# Mutations in a minibinder against a Castellaniella DUF192 protein

The site on this DUF192 domain-containing protein from Castellaniella posed a mixed chemical problem. Aromatic and aliphatic side chains, which favor burial, lay among arginines and backbone groups that need water or a polar partner. A 94-residue minibinder had to accommodate both kinds of surface.

Target sequence: MRLYCARSFAARLLGLRLWPDWGVRPRGLLLPECRAVHTLGLAQSVDLVFLDAAGRIVAARRQAGPGGYVFCRRARAVVELPAGYCARPDWRAQVEAAGRARKIVV

Starting binder sequence: QFEDLSLEEAREIARELARAQRRAIESSDDDVVEFRFSRERIERLLEVFNASFLVLDPDGSLILFDRSGNPVFQDDERPKRPPAARDGVFIMNQ

Predicted complex (target, then binder):
């Protein structure tokens, strides 16, 4: 799975909605320097993965629906994923590997 | 001055949201803290300030921004923090 890194203001603002086809072409978005995510204004659920400073998964919130706010104390980055991604085989290893790989910055 | 009265109420609502977030984080030993916003309150805040989105920082700071990313409100109860790319939560307009 391809992770993009949200450095621009627009990418951090829009999240996965940066790509109109994100539901068809699955993508992940890494939000560096981030410990919290909200789902206000989203029409669809997302999976959220919280990473520590070493890029290890410290928490995940599957199927985060509209109107929620999720904060992870130990997080130093958040990965936004299409809903259901964290139910796939080996999703943890794939997310951590993608977090270590070179990413396209948006 | 109908809109002016609403502006002061909107400022207090924004401060209450920031305080609620801070209390939830500070009062919990859990690694993950989850709570819900009133969508109507968030939409009202954005409308009153003519803002497009907001950021809630984990320290309880709240900042509202217009479409261009310029701040239109910052919570004055606390030391100011720079807006933009922080570990806060981005909430878009409706």
């Amino acid at each position: 799975m391809r992770l993009y890194c949200a450095r621009s203001f627009a990418a951090r603002l829009l999240g996965l909605r940066l790509w109109p086809d994100w539901g068809v072409r699955p993508r992940g978005l890494l939000l560096p320097e981030c410990r919290a995510v909200h789902t206000l204004g989203l029409a669809q659920s997302v999976d959220l993965v919280f990473l520590d400073a070493a890029g290890r998964i410290v928490a995940a919130r599957r199927q985060a629906g509209p109107g929620g706010y999720v904060f992870c104390r130990r997080a130093r980055a958040v990965v936004e994923l299409p809903a259901g991604y964290c139910a796939r085989p080996d999703w943890r290893a794939q997310v951590e590997a993608a977090g270590r790989a070179r990413k396209i910055v948006v | 001055q109908f809109e002016d009265l609403s502006l002061e109420e909107a400022r207090e609502i924004a401060r209450e949201l920031a305080r609620a977030q801070r209390r939830a984080i500070e009062s919990s030993d859990d690694d993950v803290v989850e709570f819900r916003f009133s969508r109507e309150r968030i939409e009202r805040l954005l409308e009153v300030f003519n803002a497009s989105f907001l950021v809630l920082d984990p320290d309880g700071s709240l900042i509202l921004f217009d479409r261009s990313g310029n701040p239109v409100f910052q919570d004055d109860e606390r030391p100011k923090r720079p807006p933009a790319a922080r570990d806060g939560v981005f909430i878009m307009n409706q």

All structures and effects on binding were computed rather than measured, reflecting how a predictive model judged each interface. Each candidate was made from, and compared with, the best design up to that point, called the parent sequence.

1. The candidate p.Ile25Tyr + p.Phe37Met + p.Val89Asn was predicted to bind worse and was set aside. In the parent, binder Ile25 lay against target Phe71, binder Phe37 against target Tyr69, and binder Val89 against target Ala36, Val37, His38 and Tyr69. The candidate could not be placed reliably, so the fate of these contacts was unknown.

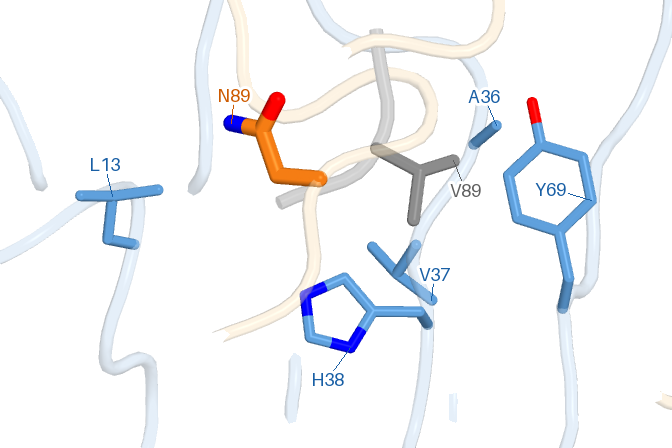
The p.Val89Asn site, with the old side chain gray, the new one orange, and target residues including His38 and Tyr69 blue. Here and below, any dashes link polar atoms that lie close in one sampled model; the text goes by what most predictions agree on, which may be fewer bonds.

2. With p.Phe35Gly + p.Gly88Ala + p.Val89Asp, predicted affinity was essentially unchanged, and the parent was retained. Binder Gly35 lacked the ring that had rested on target Tyr69 but kept the backbone hydrogen bond to it. Binder Asp89 exchanged packing for a salt bridge with target Arg35 and a backbone bond with target Ala36, while binder Ala88 stayed peripheral. Gains and losses may have cancelled.

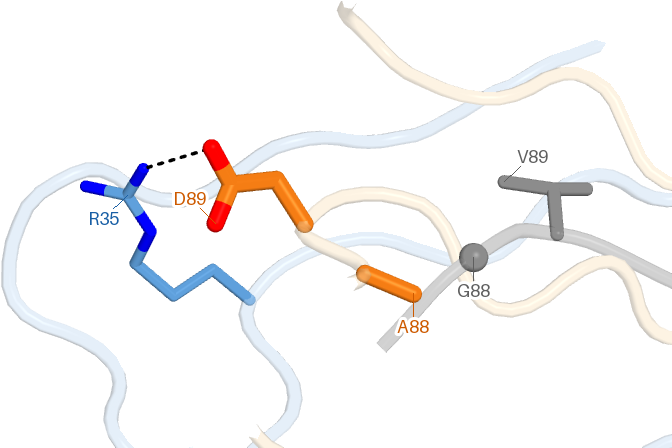
The p.Val89Asp + p.Gly88Ala sites with target Arg35, the old binder overlaid on the new pose.

3. Together, p.Asp31Tyr + p.Pro58Asp + p.Gly88Leu were predicted to impair binding and were dropped. They removed the charge through which binder Asp31 paired with target Arg74 and put a carboxylate where binder Pro58 had met target Phe71. Either loop change could have been costly, but no dependable complex emerged to show it.

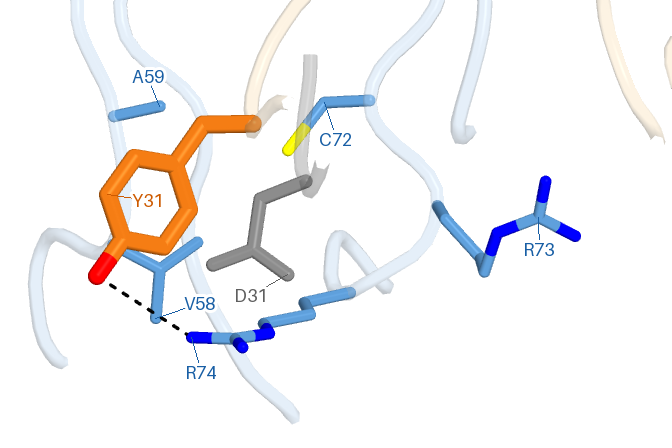
The p.Asp31Tyr site near target Cys72, Arg73 and Arg74.

4. For p.Gln21Val + p.Phe53Ser + p.Met92Val, predicted affinity increased greatly, and this candidate became the parent sequence. In the binder's first helix, Val21 kept contact with target Tyr69 without glutamine's hydrogen bond. Binder Ser53, in the second strand, still met target Leu13, whereas loop residue Val92 only grazed target Leu14 and Arg17, where methionine had packed. A backbone hydrogen bond to target His38 passed from binder Ile91 to Leu54, and binder Phe37 reached target Leu40. Smaller side chains may have let the second strand settle closer, although no mutation could be credited individually.

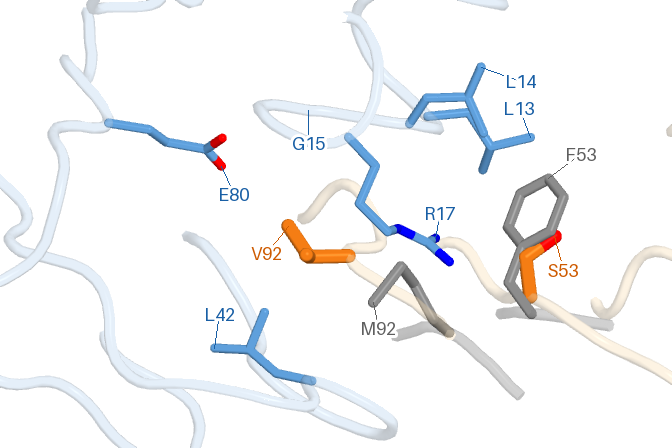
The p.Met92Val + p.Phe53Ser sites with target Leu13, Leu14 and Arg17, the old binder overlaid on the new pose.

5. On its own, p.Val33Asp was expected to reduce affinity sharply and was rejected. In the binder's first strand, Val33 had both paired with the backbone of target Phe71 and packed against that residue. The candidate had no reliable placement. A plausible cause was the cost of burying a carboxylate beside an aromatic ring, compounded by aspartate's low tendency to form strands.

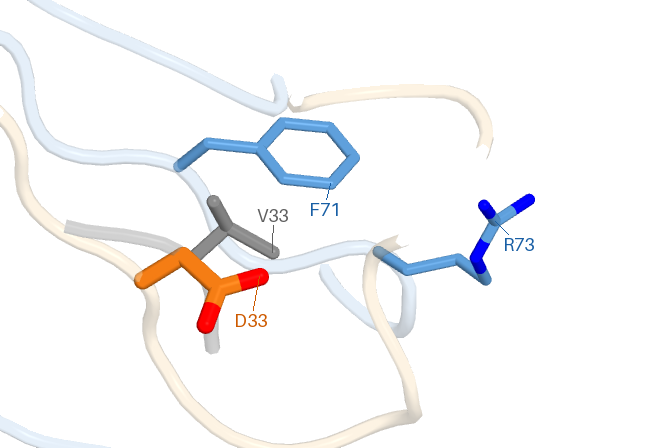
The p.Val33Asp site with target Phe71 and Arg73.

6. The combination p.Phe37Trp + p.Phe65Trp + p.Phe90Ile was predicted to bind far worse, leaving the parent in place. Both tryptophans kept the target partners of the rings they replaced: Leu40 and Tyr69 for position 37, and Phe9 for position 65. Binder residue 90 moved from target Arg12 and Leu13 to His38 and Leu40, where binder Leu54 lost its packing. This suggested that the loop had displaced a useful strand contact, though the larger rings may also have contributed.

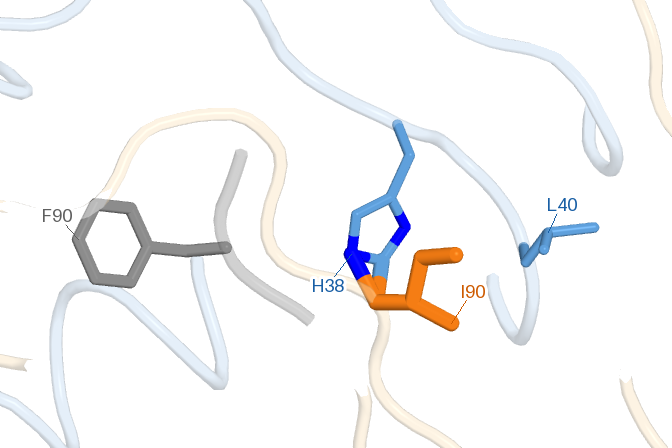
The p.Phe90Ile site with target His38 and Leu40, the old binder overlaid on the new pose.

7. After p.Ile25Val + p.Leu54Arg + p.Val55Arg, predicted affinity decreased steeply, and the candidate was discarded. Binder Val25 preserved isoleucine's contacts, but the binder shifted on the target. Its Arg54 left target His38 and Leu40 and formed a salt bridge with target Glu80, while its Arg55 took over at His38. Binder Leu56 lost both its hydrogen bond and its packing with target Tyr69. The new ion pair apparently did not compensate for the displaced second strand.

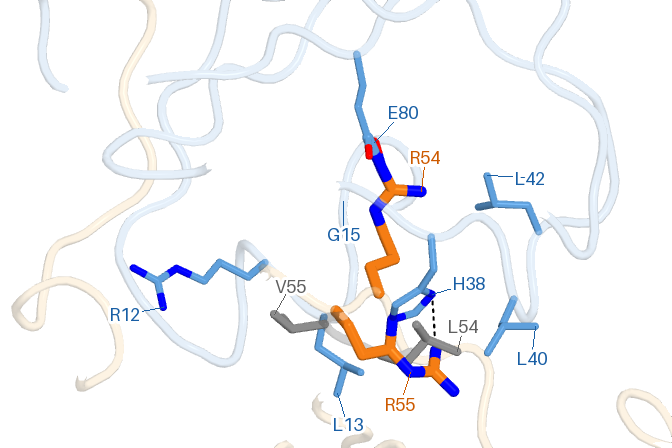
The p.Leu54Arg + p.Val55Arg sites with target His38, Leu40 and Glu80, the old binder overlaid on the new pose.

8. The mutation p.Phe90Trp left predicted binding about the same and was not adopted. This binder loop residue stayed against target Arg12 and traded target Leu13 for Phe9, suggesting that one nonpolar contact had substituted for another.

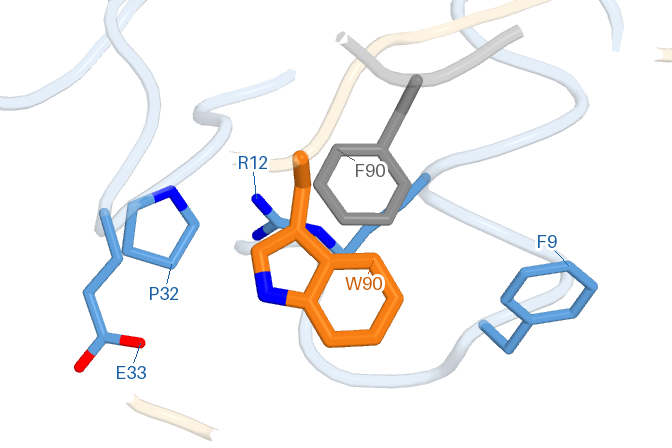
The p.Phe90Trp site with target Phe9 and Arg12, the old binder overlaid on the new pose.

9. Introducing p.Asp29Met + p.Phe37Glu + p.Phe90Ser was predicted to impair binding severely, so the parent stood. Binder Phe37 had packed against target Leu40 and Tyr69 and paired with the backbone of target Gly67, whereas glutamate found no stable partner. Binder Ser90 lay away from target Arg12 and Leu13, and the whole binder docked differently. Replacing aromatic residues with polar ones probably mattered more than changing the peripheral Asp29, but the effects were not separated.

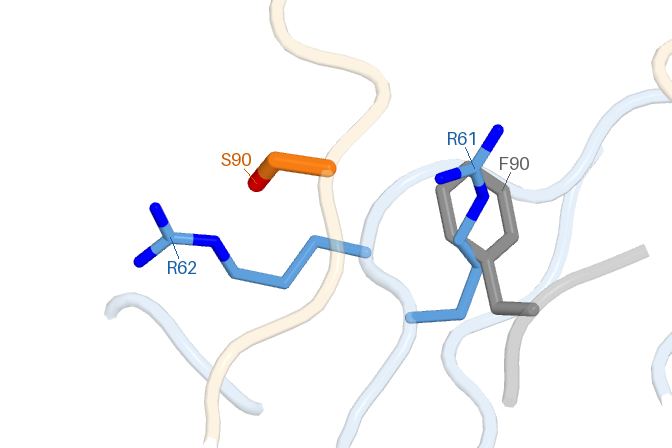
The p.Phe90Ser site with target Arg61 and Arg62, the old binder overlaid on the new pose.

10. The single mutation p.Asp57Ile was expected to reduce affinity and was not kept. Either side chain at this second-strand position only brushed target Tyr69. Binder Pro83 lost contact with target Phe9, but the local contacts did not explain the result.

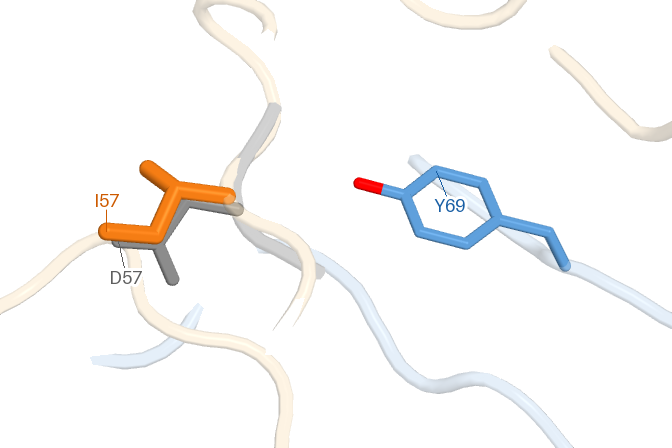
The p.Asp57Ile site with target Tyr69.

11. With p.Arg36Phe, predicted affinity held roughly steady, and the parent was retained. This first-strand residue gave up a hydrogen bond to the backbone of target Pro66 and instead rested against target Gly68, apparently an even exchange.

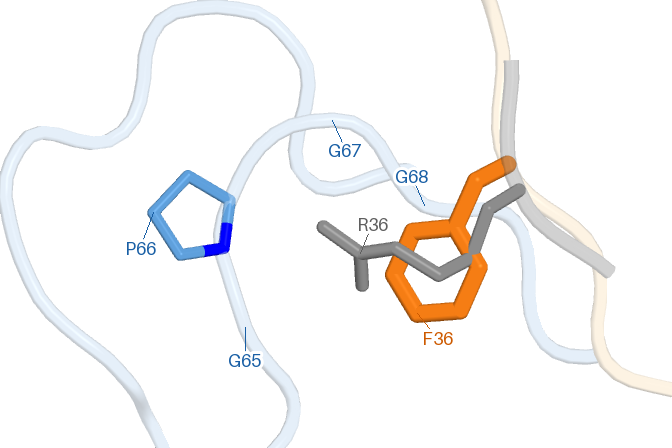
The p.Arg36Phe site beside target Gly65, Pro66, Gly67 and Gly68.

12. The candidate p.Val21Phe + p.Ile25Phe + p.Phe90Tyr was predicted to bind much worse and was dropped. Binder Val21 and Ile25 had faced target Tyr69 and Phe71 from the first helix, and binder Phe90 had met target Arg12 and Leu13. Added rings may have crowded the helix face, but the modelled complex was too uncertain to confirm this.

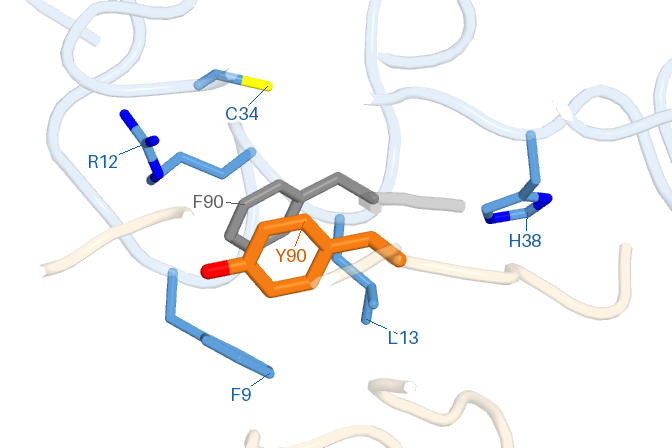
The p.Phe90Tyr site near target Phe9, Arg12 and Leu13.

13. For p.Asp29Trp + p.Phe35Arg + p.Val89Ile, predicted affinity decreased greatly, and the parent was kept. Binder Asp29 and Val89 had made only glancing contacts, whereas binder Phe35 had lain against target Tyr69 within the strand pairing. A charge there may have been disruptive, though the other mutations could not be excluded and no trustworthy arrangement was obtained.

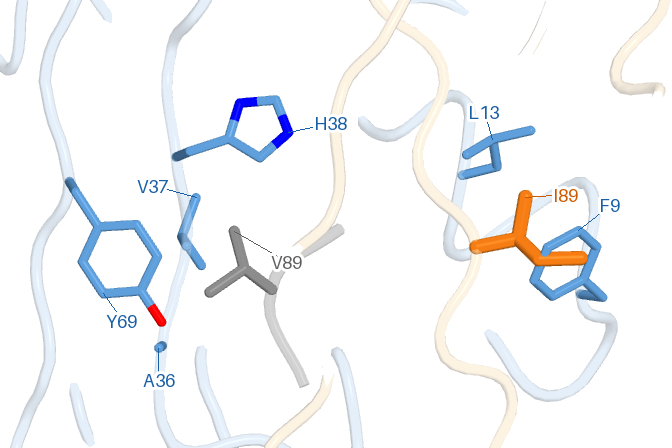
The p.Val89Ile site with target Ala36, Val37 and His38, the variant overlaid on the earlier pose.

14. Combined, p.Ile25Glu + p.Arg36Ala + p.Arg86Gln were expected to reduce affinity substantially and were rejected. The candidate's position on the target was unresolved. Binder Arg86 had been marginal, and Arg36 had proved replaceable in candidate 11. Suspicion therefore fell on binder Glu25, which put a charge where isoleucine had covered target Phe71.

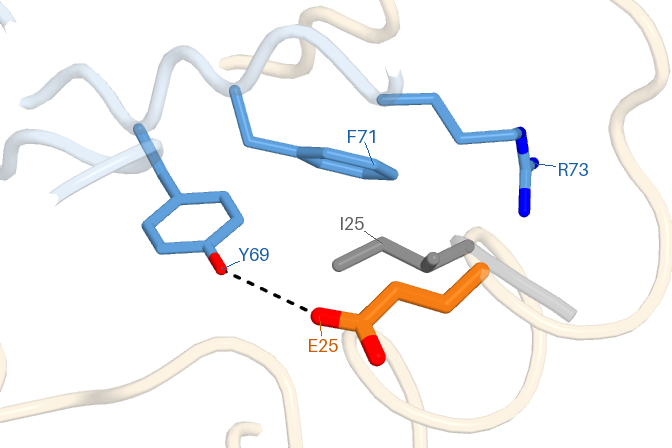
The p.Ile25Glu site with target Tyr69, Phe71 and Arg73.

15. The mutation p.Phe35Val was predicted to improve binding and was carried into the parent sequence. Binder Val35 kept the backbone hydrogen bond with target Tyr69, although neither it nor binder Phe37 now packed against that residue. Binder Asn93 gained contact with target Leu42. Valine's preference for strands may have supported the pairing, consistent with the lack of gain in the candidates carrying glycine or arginine here.

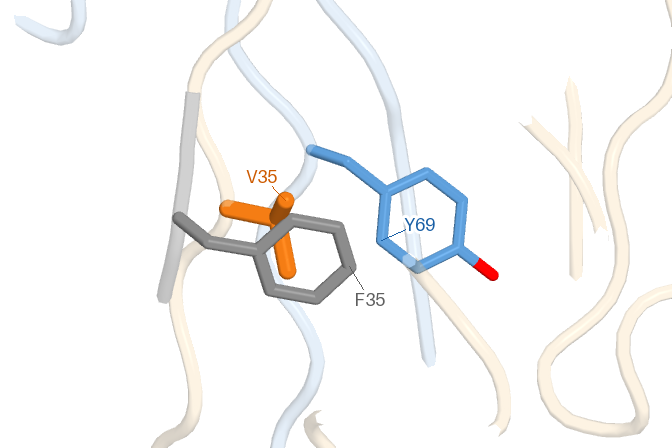
The p.Phe35Val site with target Tyr69.

16. The mutation p.Asn93His made no appreciable difference to predicted affinity and was not adopted. Near the binder's C terminus, histidine lost asparagine's contact with target Leu42 and only skimmed target Gly41, suggesting that the Leu42 contact contributed little.

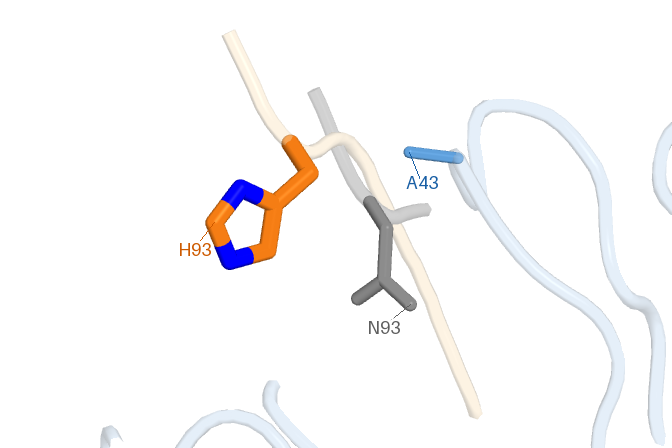
The p.Asn93His site with target Ala43, the old binder overlaid on the new pose.

The best design was candidate 15, which carried p.Gln21Val + p.Phe35Val + p.Phe53Ser + p.Met92Val. It was predicted to bind far better than the starting design, through a confidently modelled interface.

Final binder sequence: QFEDLSLEEAREIARELARAVRRAIESSDDDVVEVRFSRERIERLLEVFNASSLVLDPDGSLILFDRSGNPVFQDDERPKRPPAARDGVFIVNQ

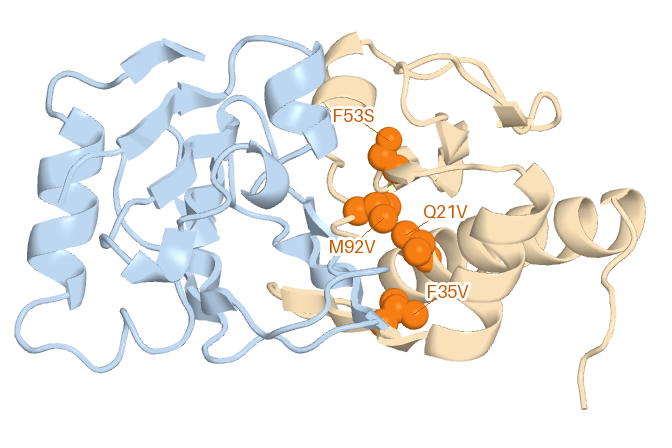
The final complex, with the target pale blue, the binder pale orange, and side chains that differ from the start as orange spheres.

Overall, the predictions favored backbone pairing flanked by nonpolar packing. Binder Val33, Val35 and Phe37 paired with target Phe71, Tyr69 and Gly67, respectively. Beside them, binder Val21 and Ile25 covered the target's Tyr69 and Phe71, while binder Asp31 and Glu34 formed salt bridges with target Arg74 and Arg61. In the second strand, binder Leu54 engaged target His38 and Leu40, and binder Leu56 engaged target Tyr69.

The favored binder had compact aliphatic residues at 21, 25, 33 and 35, phenylalanine at 37, leucine at 54, aspartate at 57, and phenylalanine or tryptophan at 90. Smaller residues at 21, 53 and 92 were favored as a group, and positions 36 and 93 each tolerated a substitution. The clearest thing to avoid was aspartate at 33. Less directly, the combined mutations argued against charges at 25, 35, 37, 54 and 55, and against bulky rings on the contacting face of the first helix.